Single-residue edits to a minibinder against a bacterial DUF3048 protein

The target was a bacterial DUF3048 domain-containing protein.

Target sequence: MRGKRWIQKITAAALAAAVAVSLSGTGFAKETVVYAAEEAAQAAVPQVLPQPTPEEAYAAAGFVRSVYTNEWIPAEQAGVRPIAVMMPTDRIAQPSYGISNAKILYEIMEEGEISRQMAIIDDWTGLPKIGNVRSCRAYYLPEATEWDPILVHFGGVVYMKDRITAPDINNITGAQQYGVAGGTPGAEAFFRTTDRKAPHNAYTSAPGIVNACAQLGYPLNIRQGVYNPKHFTFAQGINTLEQYGAAAATANAIDLSQIYTYTKSAFVYNPADGLYYKSIHGKPQTDGLNGEQLKFANVIVQNTKWVRLDDKGYLAFQNIDNTEDGYYFTKGKCIHVTWQKMGDYLPTVYYDDFGNEIQLNEGKTYIAVAQKGRSVLYN

Starting binder: SKEALLRFVKRLFRRVFRVFRRIEDGLIRLGKKDYKLAKRLLERLYRIENRVNNFFQRVFKAIRS

This is the structural model for those sequences.
Amino acid sequence: MRGKRWIQKITAAALAAAVAVSLSGTGFAKETVVYAAEEAAQAAVPQVLPQPTPEEAYAAAGFVRSVYTNEWIPAEQAGVRPIAVMMPTDRIAQPSYGISNAKILYEIMEEGEISRQMAIIDDWTGLPKIGNVRSCRAYYLPEATEWDPILVHFGGVVYMKDRITAPDINNITGAQQYGVAGGTPGAEAFFRTTDRKAPHNAYTSAPGIVNACAQLGYPLNIRQGVYNPKHFTFAQGINTLEQYGAAAATANAIDLSQIYTYTKSAFVYNPADGLYYKSIHGKPQTDGLNGEQLKFANVIVQNTKWVRLDDKGYLAFQNIDNTEDGYYFTKGKCIHVTWQKMGDYLPTVYYDDFGNEIQLNEGKTYIAVAQKGRSVLYN
Amino acid sequence: SKEALLRFVKRLFRRVFRVFRRIEDGLIRLGKKDYKLAKRLLERLYRIENRVNNFFQRVFKAIRS
Repeated sequence: MRGKRWIQKITAAALAAAVAVSLSGTGFAKETVVYAAEEAAQAAVPQVLPQPTPEEAYAAAGFVRSVYTNEWIPAEQAGVRPIAVMMPTDRIAQPSYGISNAKILYEIMEEGEISRQMAIIDDWTGLPKIGNVRSCRAYYLPEATEWDPILVHFGGVVYMKDRITAPDINNITGAQQYGVAGGTPGAEAFFRTTDRKAPHNAYTSAPGIVNACAQLGYPLNIRQGVYNPKHFTFAQGINTLEQYGAAAATANAIDLSQIYTYTKSAFVYNPADGLYYKSIHGKPQTDGLNGEQLKFANVIVQNTKWVRLDDKGYLAFQNIDNTEDGYYFTKGKCIHVTWQKMGDYLPTVYYDDFGNEIQLNEGKTYIAVAQKGRSVLYN
Repeated sequence: SKEALLRFVKRLFRRVFRVFRRIEDGLIRLGKKDYKLAKRLLERLYRIENRVNNFFQRVFKAIRS
């Protein structure tokens, strides 16, 4: 192997980059322009102009590829920070409002054997009612910060105190952050309704969030330099997982009831549109704004080391610096994966058994951050 | 040996980022004393993490090809 010099160069470059951090006040960080197909330079080609490709036509119309779904979205929408909204799974709390706009939906267990969800919503600025909103936990923060969101929650627990109060976190909450200085930032953005009982009747709205961010000095645009624009790798066409042959198992149904024993999250594949339709508590999970059942192009289960922190049952998950396994489901098939996340603002990267990053299908993604030792079932 | 090289580079990647996590912890604590300075330094840290992560991802791609 004559790669020794090449490895040493990479090692030295990585160390030099790490050390240079502390000395340089100037961050001319390499802007990764992967995000924008800006400046499709039109060569001044004589007279017979070729028909624009679909990419060129969309770019000319002011559209870019979504980092969440790879779908075409307005460029101005792409520049706006998403919200990360804590939403309940309790039977009596269904339906939530605006949840069908989530491009990424996380589900993670909490104390008492009841899971909670975090909805990443990029197109929130037109939503008149968002919620119901519930409390946050520390282990949602690494998942949220990947997207540079405005974090929207209603209270929390003491274990998140140091992280949630850090100067880089832009959150709004309708209730005290238990033992956290700063009280209830953005509380005026929240309101309660009378159609269901507390704690399941707290909501916010796009105007409320905009006003709260203005009052708190939270920028509404993606914070350049903090944010990594690379997240998922999307397939160039439809990824049926056929390239994996026998390693791709049939998955027309996905059953998470051994992971989320109360919530019983589950999915049924519909081959007519290529999507997994979500159920909760044995029933379709719908959005209260539009009646639509939640549906996803991609479903990921990532097994995650965890511990019980105290006798109240509060949990911790090892979401950072992990190399555990999981499963990727799309188009009625399933493969085994491994995953890694190295920092709050860095993506979780999923690898197939050949060490290649998986390629997602265009559309929405559900992610279970599952307790290692619990099983996903599928057939 | 591709696998051995990949494993070695992954171990180096983890060491570098554990250092970043320790620096981050210190800056979060600094935020209780000097909010504006801590915010500026955290933003700097994350910019460097992005660069370093992108570099390692290119290295991983090269080893796999």

All structures and binding outcomes described here were computed predictions, and none was measured.

The first round introduced N53W in the binder's second helix, where the asparagine lay against target L346. Predicted binding fell sharply. The variant could not be placed on the target with confidence, leaving no contacts to explain the loss, and the starting binder remained the parent sequence.

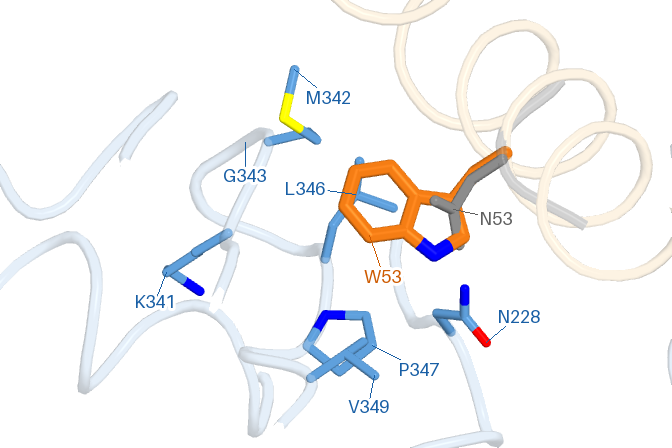
N53W laid onto the parent's pose near target L346, P347 and V349, with the old side chain in gray, the new one in orange and target residues in blue. The close-ups each come from a single predicted structure, whose polar contacts are dashed; some don't hold up in repeat predictions, and the text doesn't count them.

Round two made the edit I28R in the first helix, replacing an isoleucine that rested on target R163 and A166. The variant was expected to bind far less avidly than the parent sequence and was dropped. The binder adopted a different pose, with R28 touching target W306 and hydrogen bonding to its backbone. A positive charge was probably a poor substitute for a hydrophobic side chain beside R163.

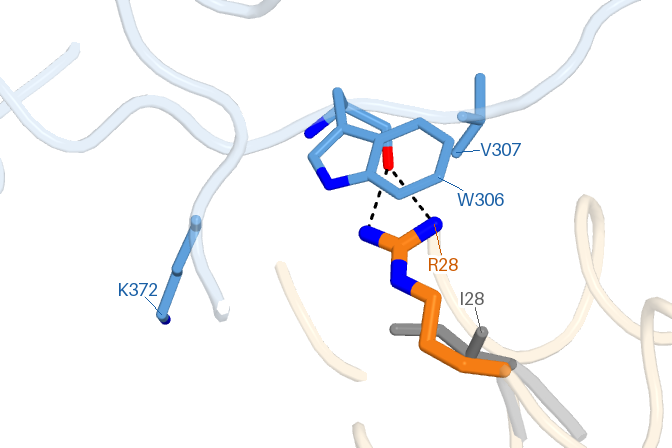
I28R with target W306, V307 and K372.

In round three, Y35R replaced a second-helix tyrosine that lay on target P167. With this edit, modelled engagement was enhanced, and the variant became the parent sequence. R35 kept the P167 contact and hydrogen bonded to the backbone of target T165. The pose shifted, costing the hydrogen bonds from binder R14 to target T323 and from binder Y46 to target D168. The flexible arginine may have let the binder settle more favorably against this loop.

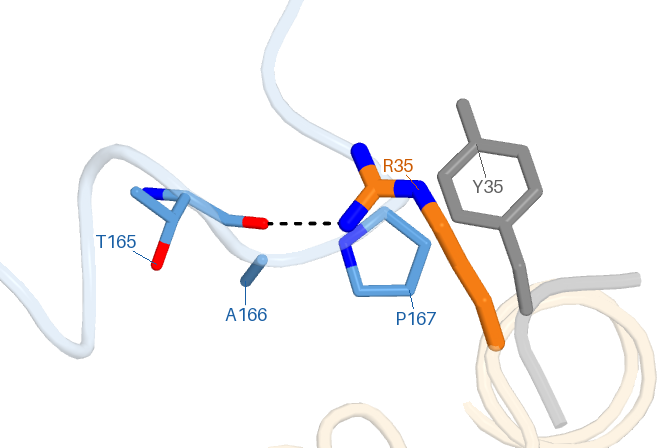
Y35R with target T165, A166 and P167.

Round four tested L42F, at a second-helix leucine that also contacted target P167. The predicted effect on binding was strongly downward, and the leucine was kept. F42 spread across target A166, P167 and D168, while binder I28 slid from target R163 and A166 to D162. The larger ring appeared to gain its contacts by displacing the binder.

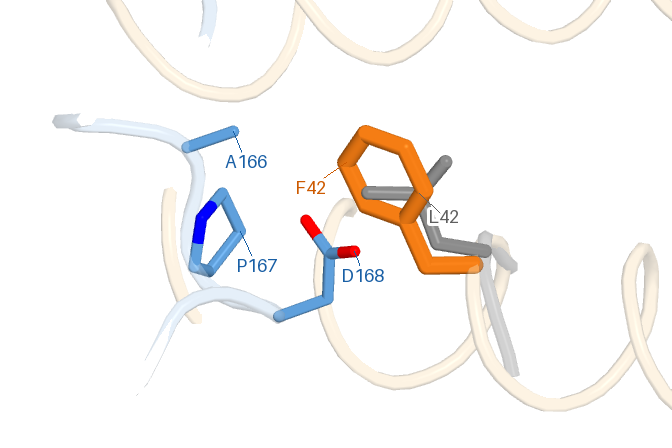
L42F with target A166, P167 and D168.

Round five introduced A38G in the second helix, where the alanine only grazed target P167. The variant was predicted to bind about as well as the parent sequence and was not adopted. Glycine was equally marginal at P167, and a shift in pose brought binder K32 against target D162. The methyl group seemed to contribute little.

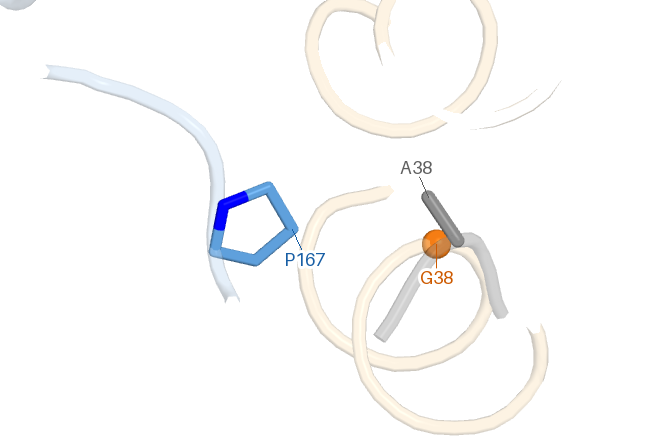
A38G with target P167.

In round six, R35P replaced the arginine that touched target P167 and bonded to the T165 backbone. Modelled engagement was preserved, and the parent sequence stood. Proline lost that bond and hardly reached P167, but in the shifted pose binder N50 hydrogen bonded to target N228. This may have compensated, and the T165 bond was evidently dispensable in the model.

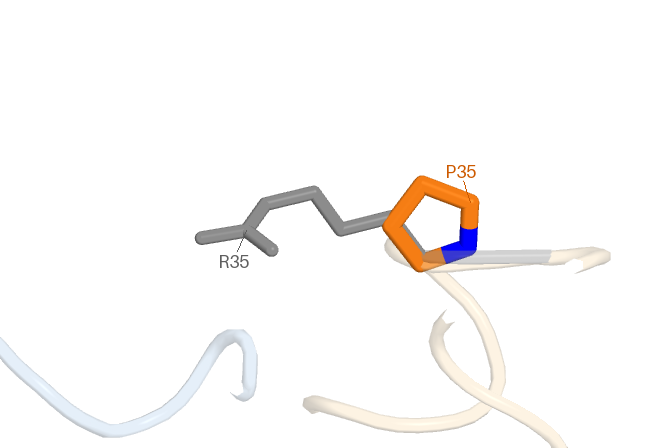
R35P, with no target residue near enough to be drawn.

Round seven tested K10H, at a first-helix lysine with no persistent target contact. Predicted binding moved in neither direction, so the lysine stayed. The pose shifted and H10 just brushed target Q340, suggesting a position too peripheral to matter much.

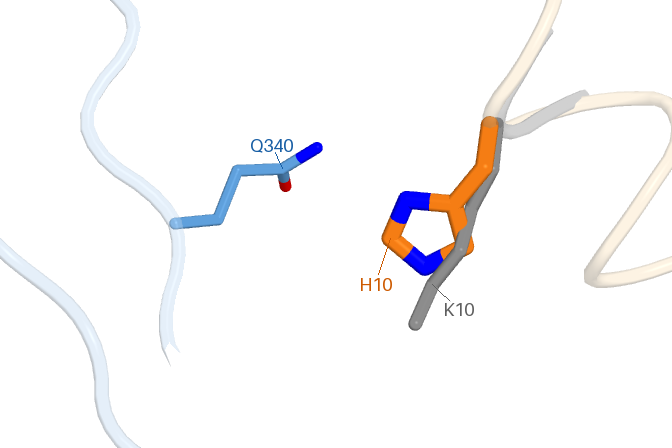
K10H with target Q340.

Round eight made the edit L42Y, again replacing the leucine on target P167. The variant was expected to bind far less avidly than the parent sequence and was discarded. No reliable pose emerged. Together with the phenylalanine result, this suggested that the space beside P167 could not comfortably hold an aromatic ring.

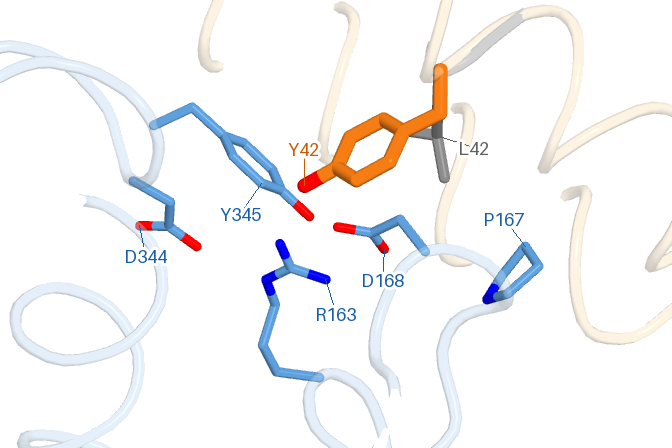
L42Y laid onto the parent's pose near target R163, P167, D168, D344 and Y345.

In round nine, E24P removed a first-helix glutamate that sat close to the like-charged target D344. Modelled engagement was severely impaired, and the edit was rejected. P24 made no lasting contact, and the pose shifted. Binder R21 traded its hydrogen bond to the target M342 backbone for a salt bridge with D321, and binder I28 left target R163. New contacts from binder R35 to the target A166 backbone and from binder L42 to target D168 did not make up the difference. Proline can distort a helix, but losing the glutamate may itself have unsettled the pose.

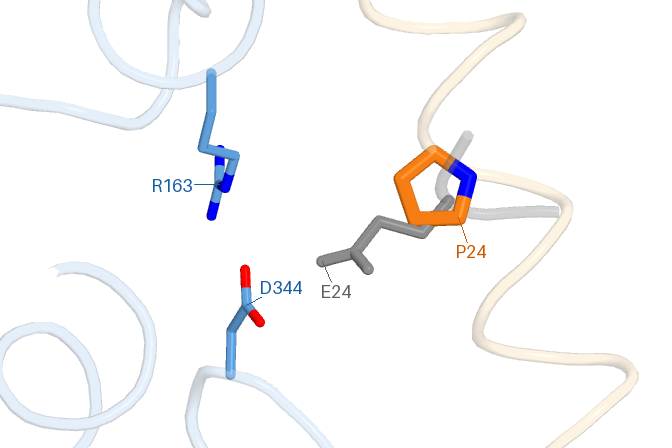
E24P with target R163 and D344.

Round ten introduced F17Y in the first helix, where the phenylalanine sat on target M342 and L346. Predicted binding declined, and the phenylalanine was retained. Y17 touched the same residues in a shifted pose, so the contacts did not explain the decline. Possibly the added hydroxyl was unwelcome on this hydrophobic patch.

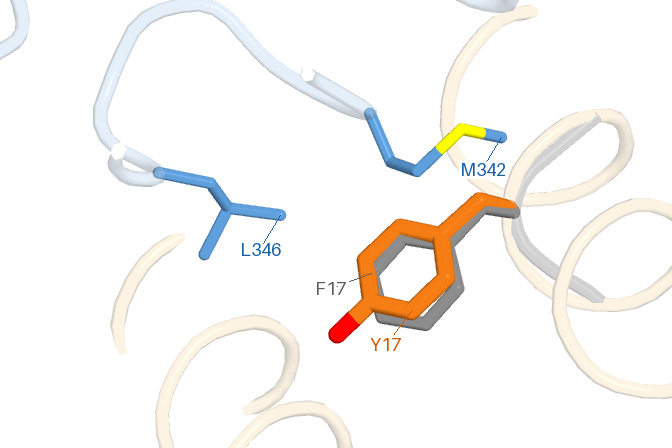
F17Y with target M342 and L346.

Round eleven tested R14H, at a first-helix arginine that formed a salt bridge with target D321 and leaned on M342. The variant was expected to bind about as avidly as the parent sequence, which was kept. As the pose shifted, H14 held the M342 contact and hydrogen bonded to target D321 and Q340, plausibly making up for the salt bridge.

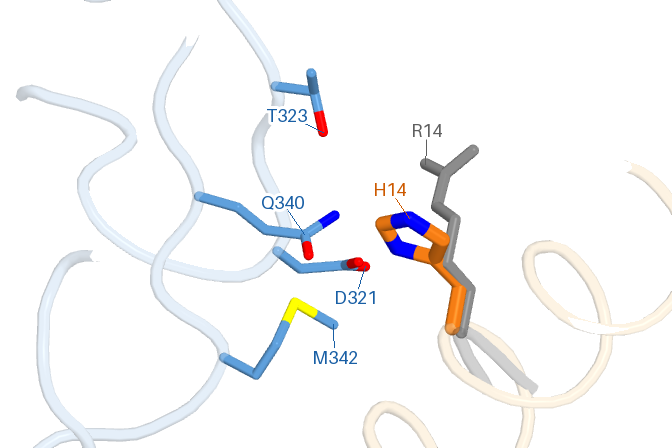
R14H with target D321, T323, Q340 and M342.

In round twelve, R14E reversed the charge of the same arginine, beside target D321 and M342. Modelled engagement was preserved, and the edit was not carried forward. E14 hydrogen bonded to target Q340 and still lay on M342. Since all three side chains shared the M342 contact, it probably mattered more than their charge.

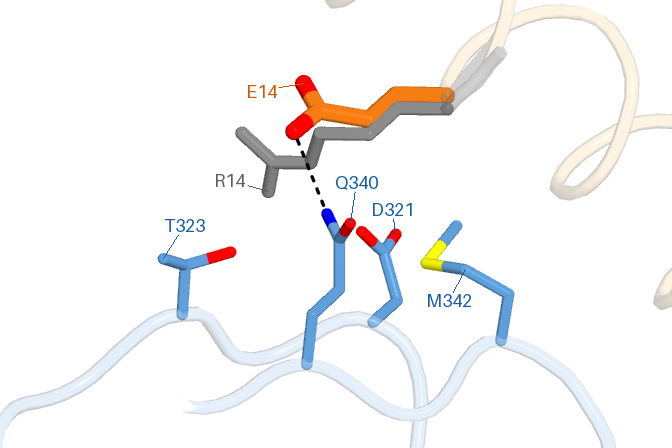
R14E with target D321, T323, Q340 and M342.

Round thirteen returned to N53W, now in a binder carrying Y35R, with the asparagine still against target L346. Predicted binding rose, and this variant became the parent sequence. W53 covered target L346, P347 and V349, a nonpolar surface suited to its broad ring. In the shifted pose, binder R21 met target G343, and binder N50 and N54 hydrogen bonded to target N228. Only Y35R distinguished this variant from that of round one, so the earlier change in pose may have allowed the tryptophan to fit.

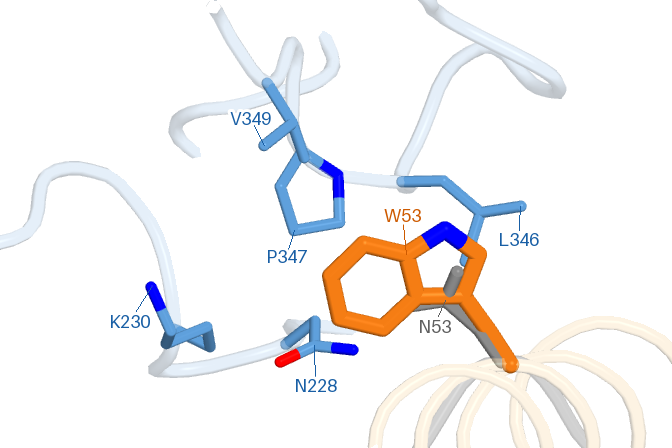
N53W with target N228, K230, L346, P347 and V349.

Round fourteen made the edit R47Y, at a second-helix arginine resting on target G225. The variant was predicted to bind about as well as the parent sequence and was set aside. Y47 stayed on G225, formed a backbone-to-backbone hydrogen bond with it, and bonded to the backbone of target G25. Binder N50 lost its own bond to the G225 backbone, so gains and losses may have cancelled.

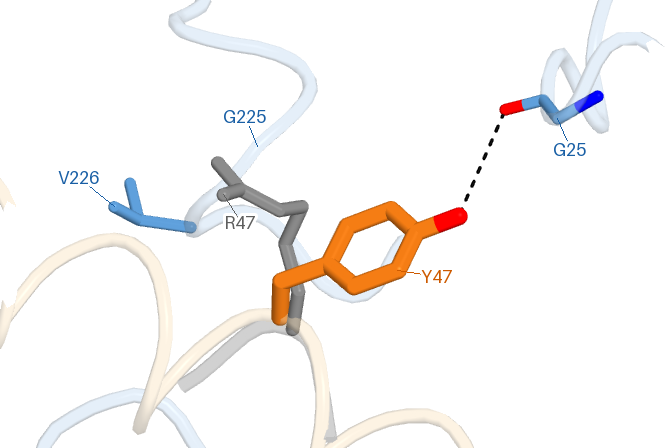
R47Y with target G25, G225 and V226.

In round fifteen, R35H replaced the arginine that lay on target P167 and bonded to the T165 backbone. Modelled engagement was impaired, and the arginine stayed. H35 kept only the P167 contact. The missing bond was an incomplete explanation, because proline had lost it without penalty in an earlier parent sequence. Histidine, like the original tyrosine, may have presented an aromatic ring that suited this loop less well.

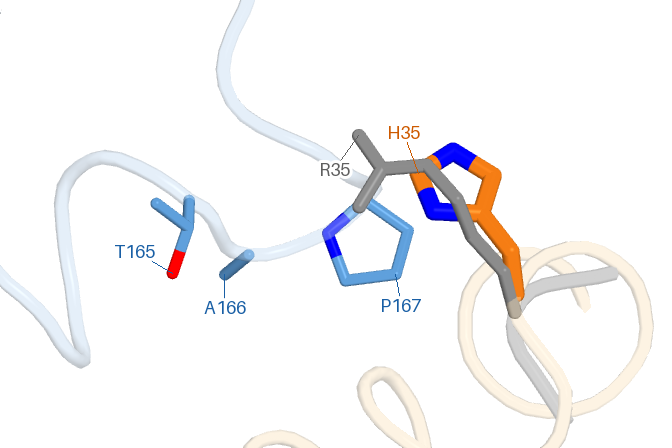
R35H with target T165, A166 and P167.

Round sixteen introduced E24A, at the glutamate near target D344. Predicted binding dropped steeply, and the parent sequence was retained. In a shifted pose, A24 only skimmed target G225 and V226. Binder R21 lost its hold on target G343 and the M342 backbone, and binder Y46 lost its hydrogen bond to target R163. Alanine favors helices, so helix distortion was unlikely to explain both results at this position. The glutamate seemed to help maintain the pose, perhaps through the nearby target R163, although its own contacts did not show how.

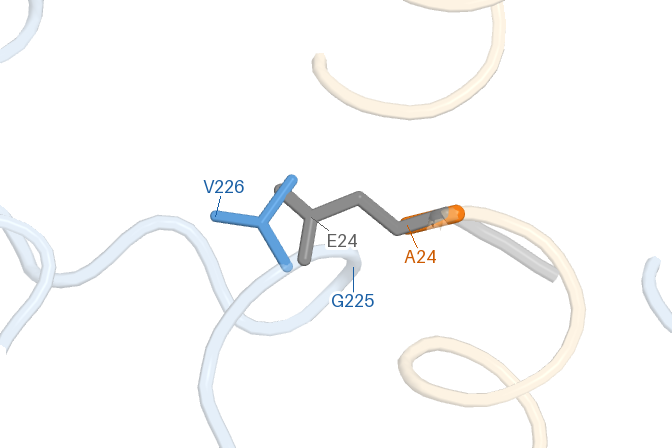
E24A with target G225 and V226.

The best design carried Y35R and N53W. It had a confidently modelled interface and was predicted to bind far better than the starting binder.

Final binder: SKEALLRFVKRLFRRVFRVFRRIEDGLIRLGKKDRKLAKRLLERLYRIENRVWNFFQRVFKAIRS

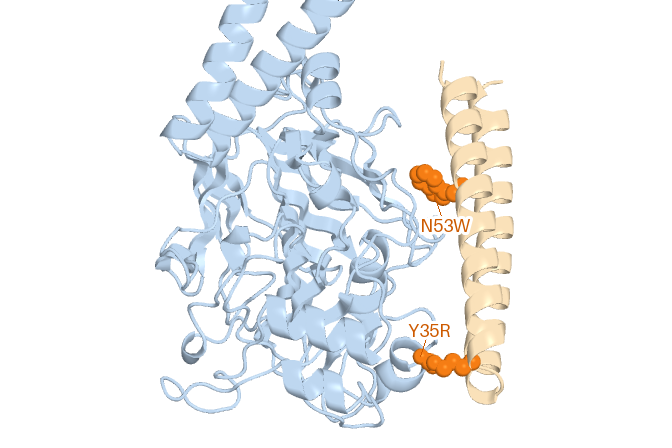
The whole final complex, with the target in pale blue, the binder in pale orange and the side chains changed by Y35R and N53W as orange spheres.

Overall, the predictions favored hydrophobic coverage of the target surface around M342, L346, P347 and V349, supplied by binder F13, F17 and W53, with the tryptophan helping only in the presence of R35. At the target loop from R163 to D168, they favored the aliphatic binder residues I28 and L42, and arginine over tyrosine or histidine at position 35, where proline was also tolerated. Polar contacts completed the interface, including binder R18 with target D321, R21 with the M342 backbone, Y46 with R163 and D168, and N50 and N54 with N228, although these binder residues were never varied. Binder positions 10, 14, 38 and 47 tolerated the edits tried. The changes to avoid, by these predictions, were an aromatic ring at position 42, arginine at 28, tyrosine at 17, and proline or alanine in place of E24, despite its apparently unfavorable charge beside target D344.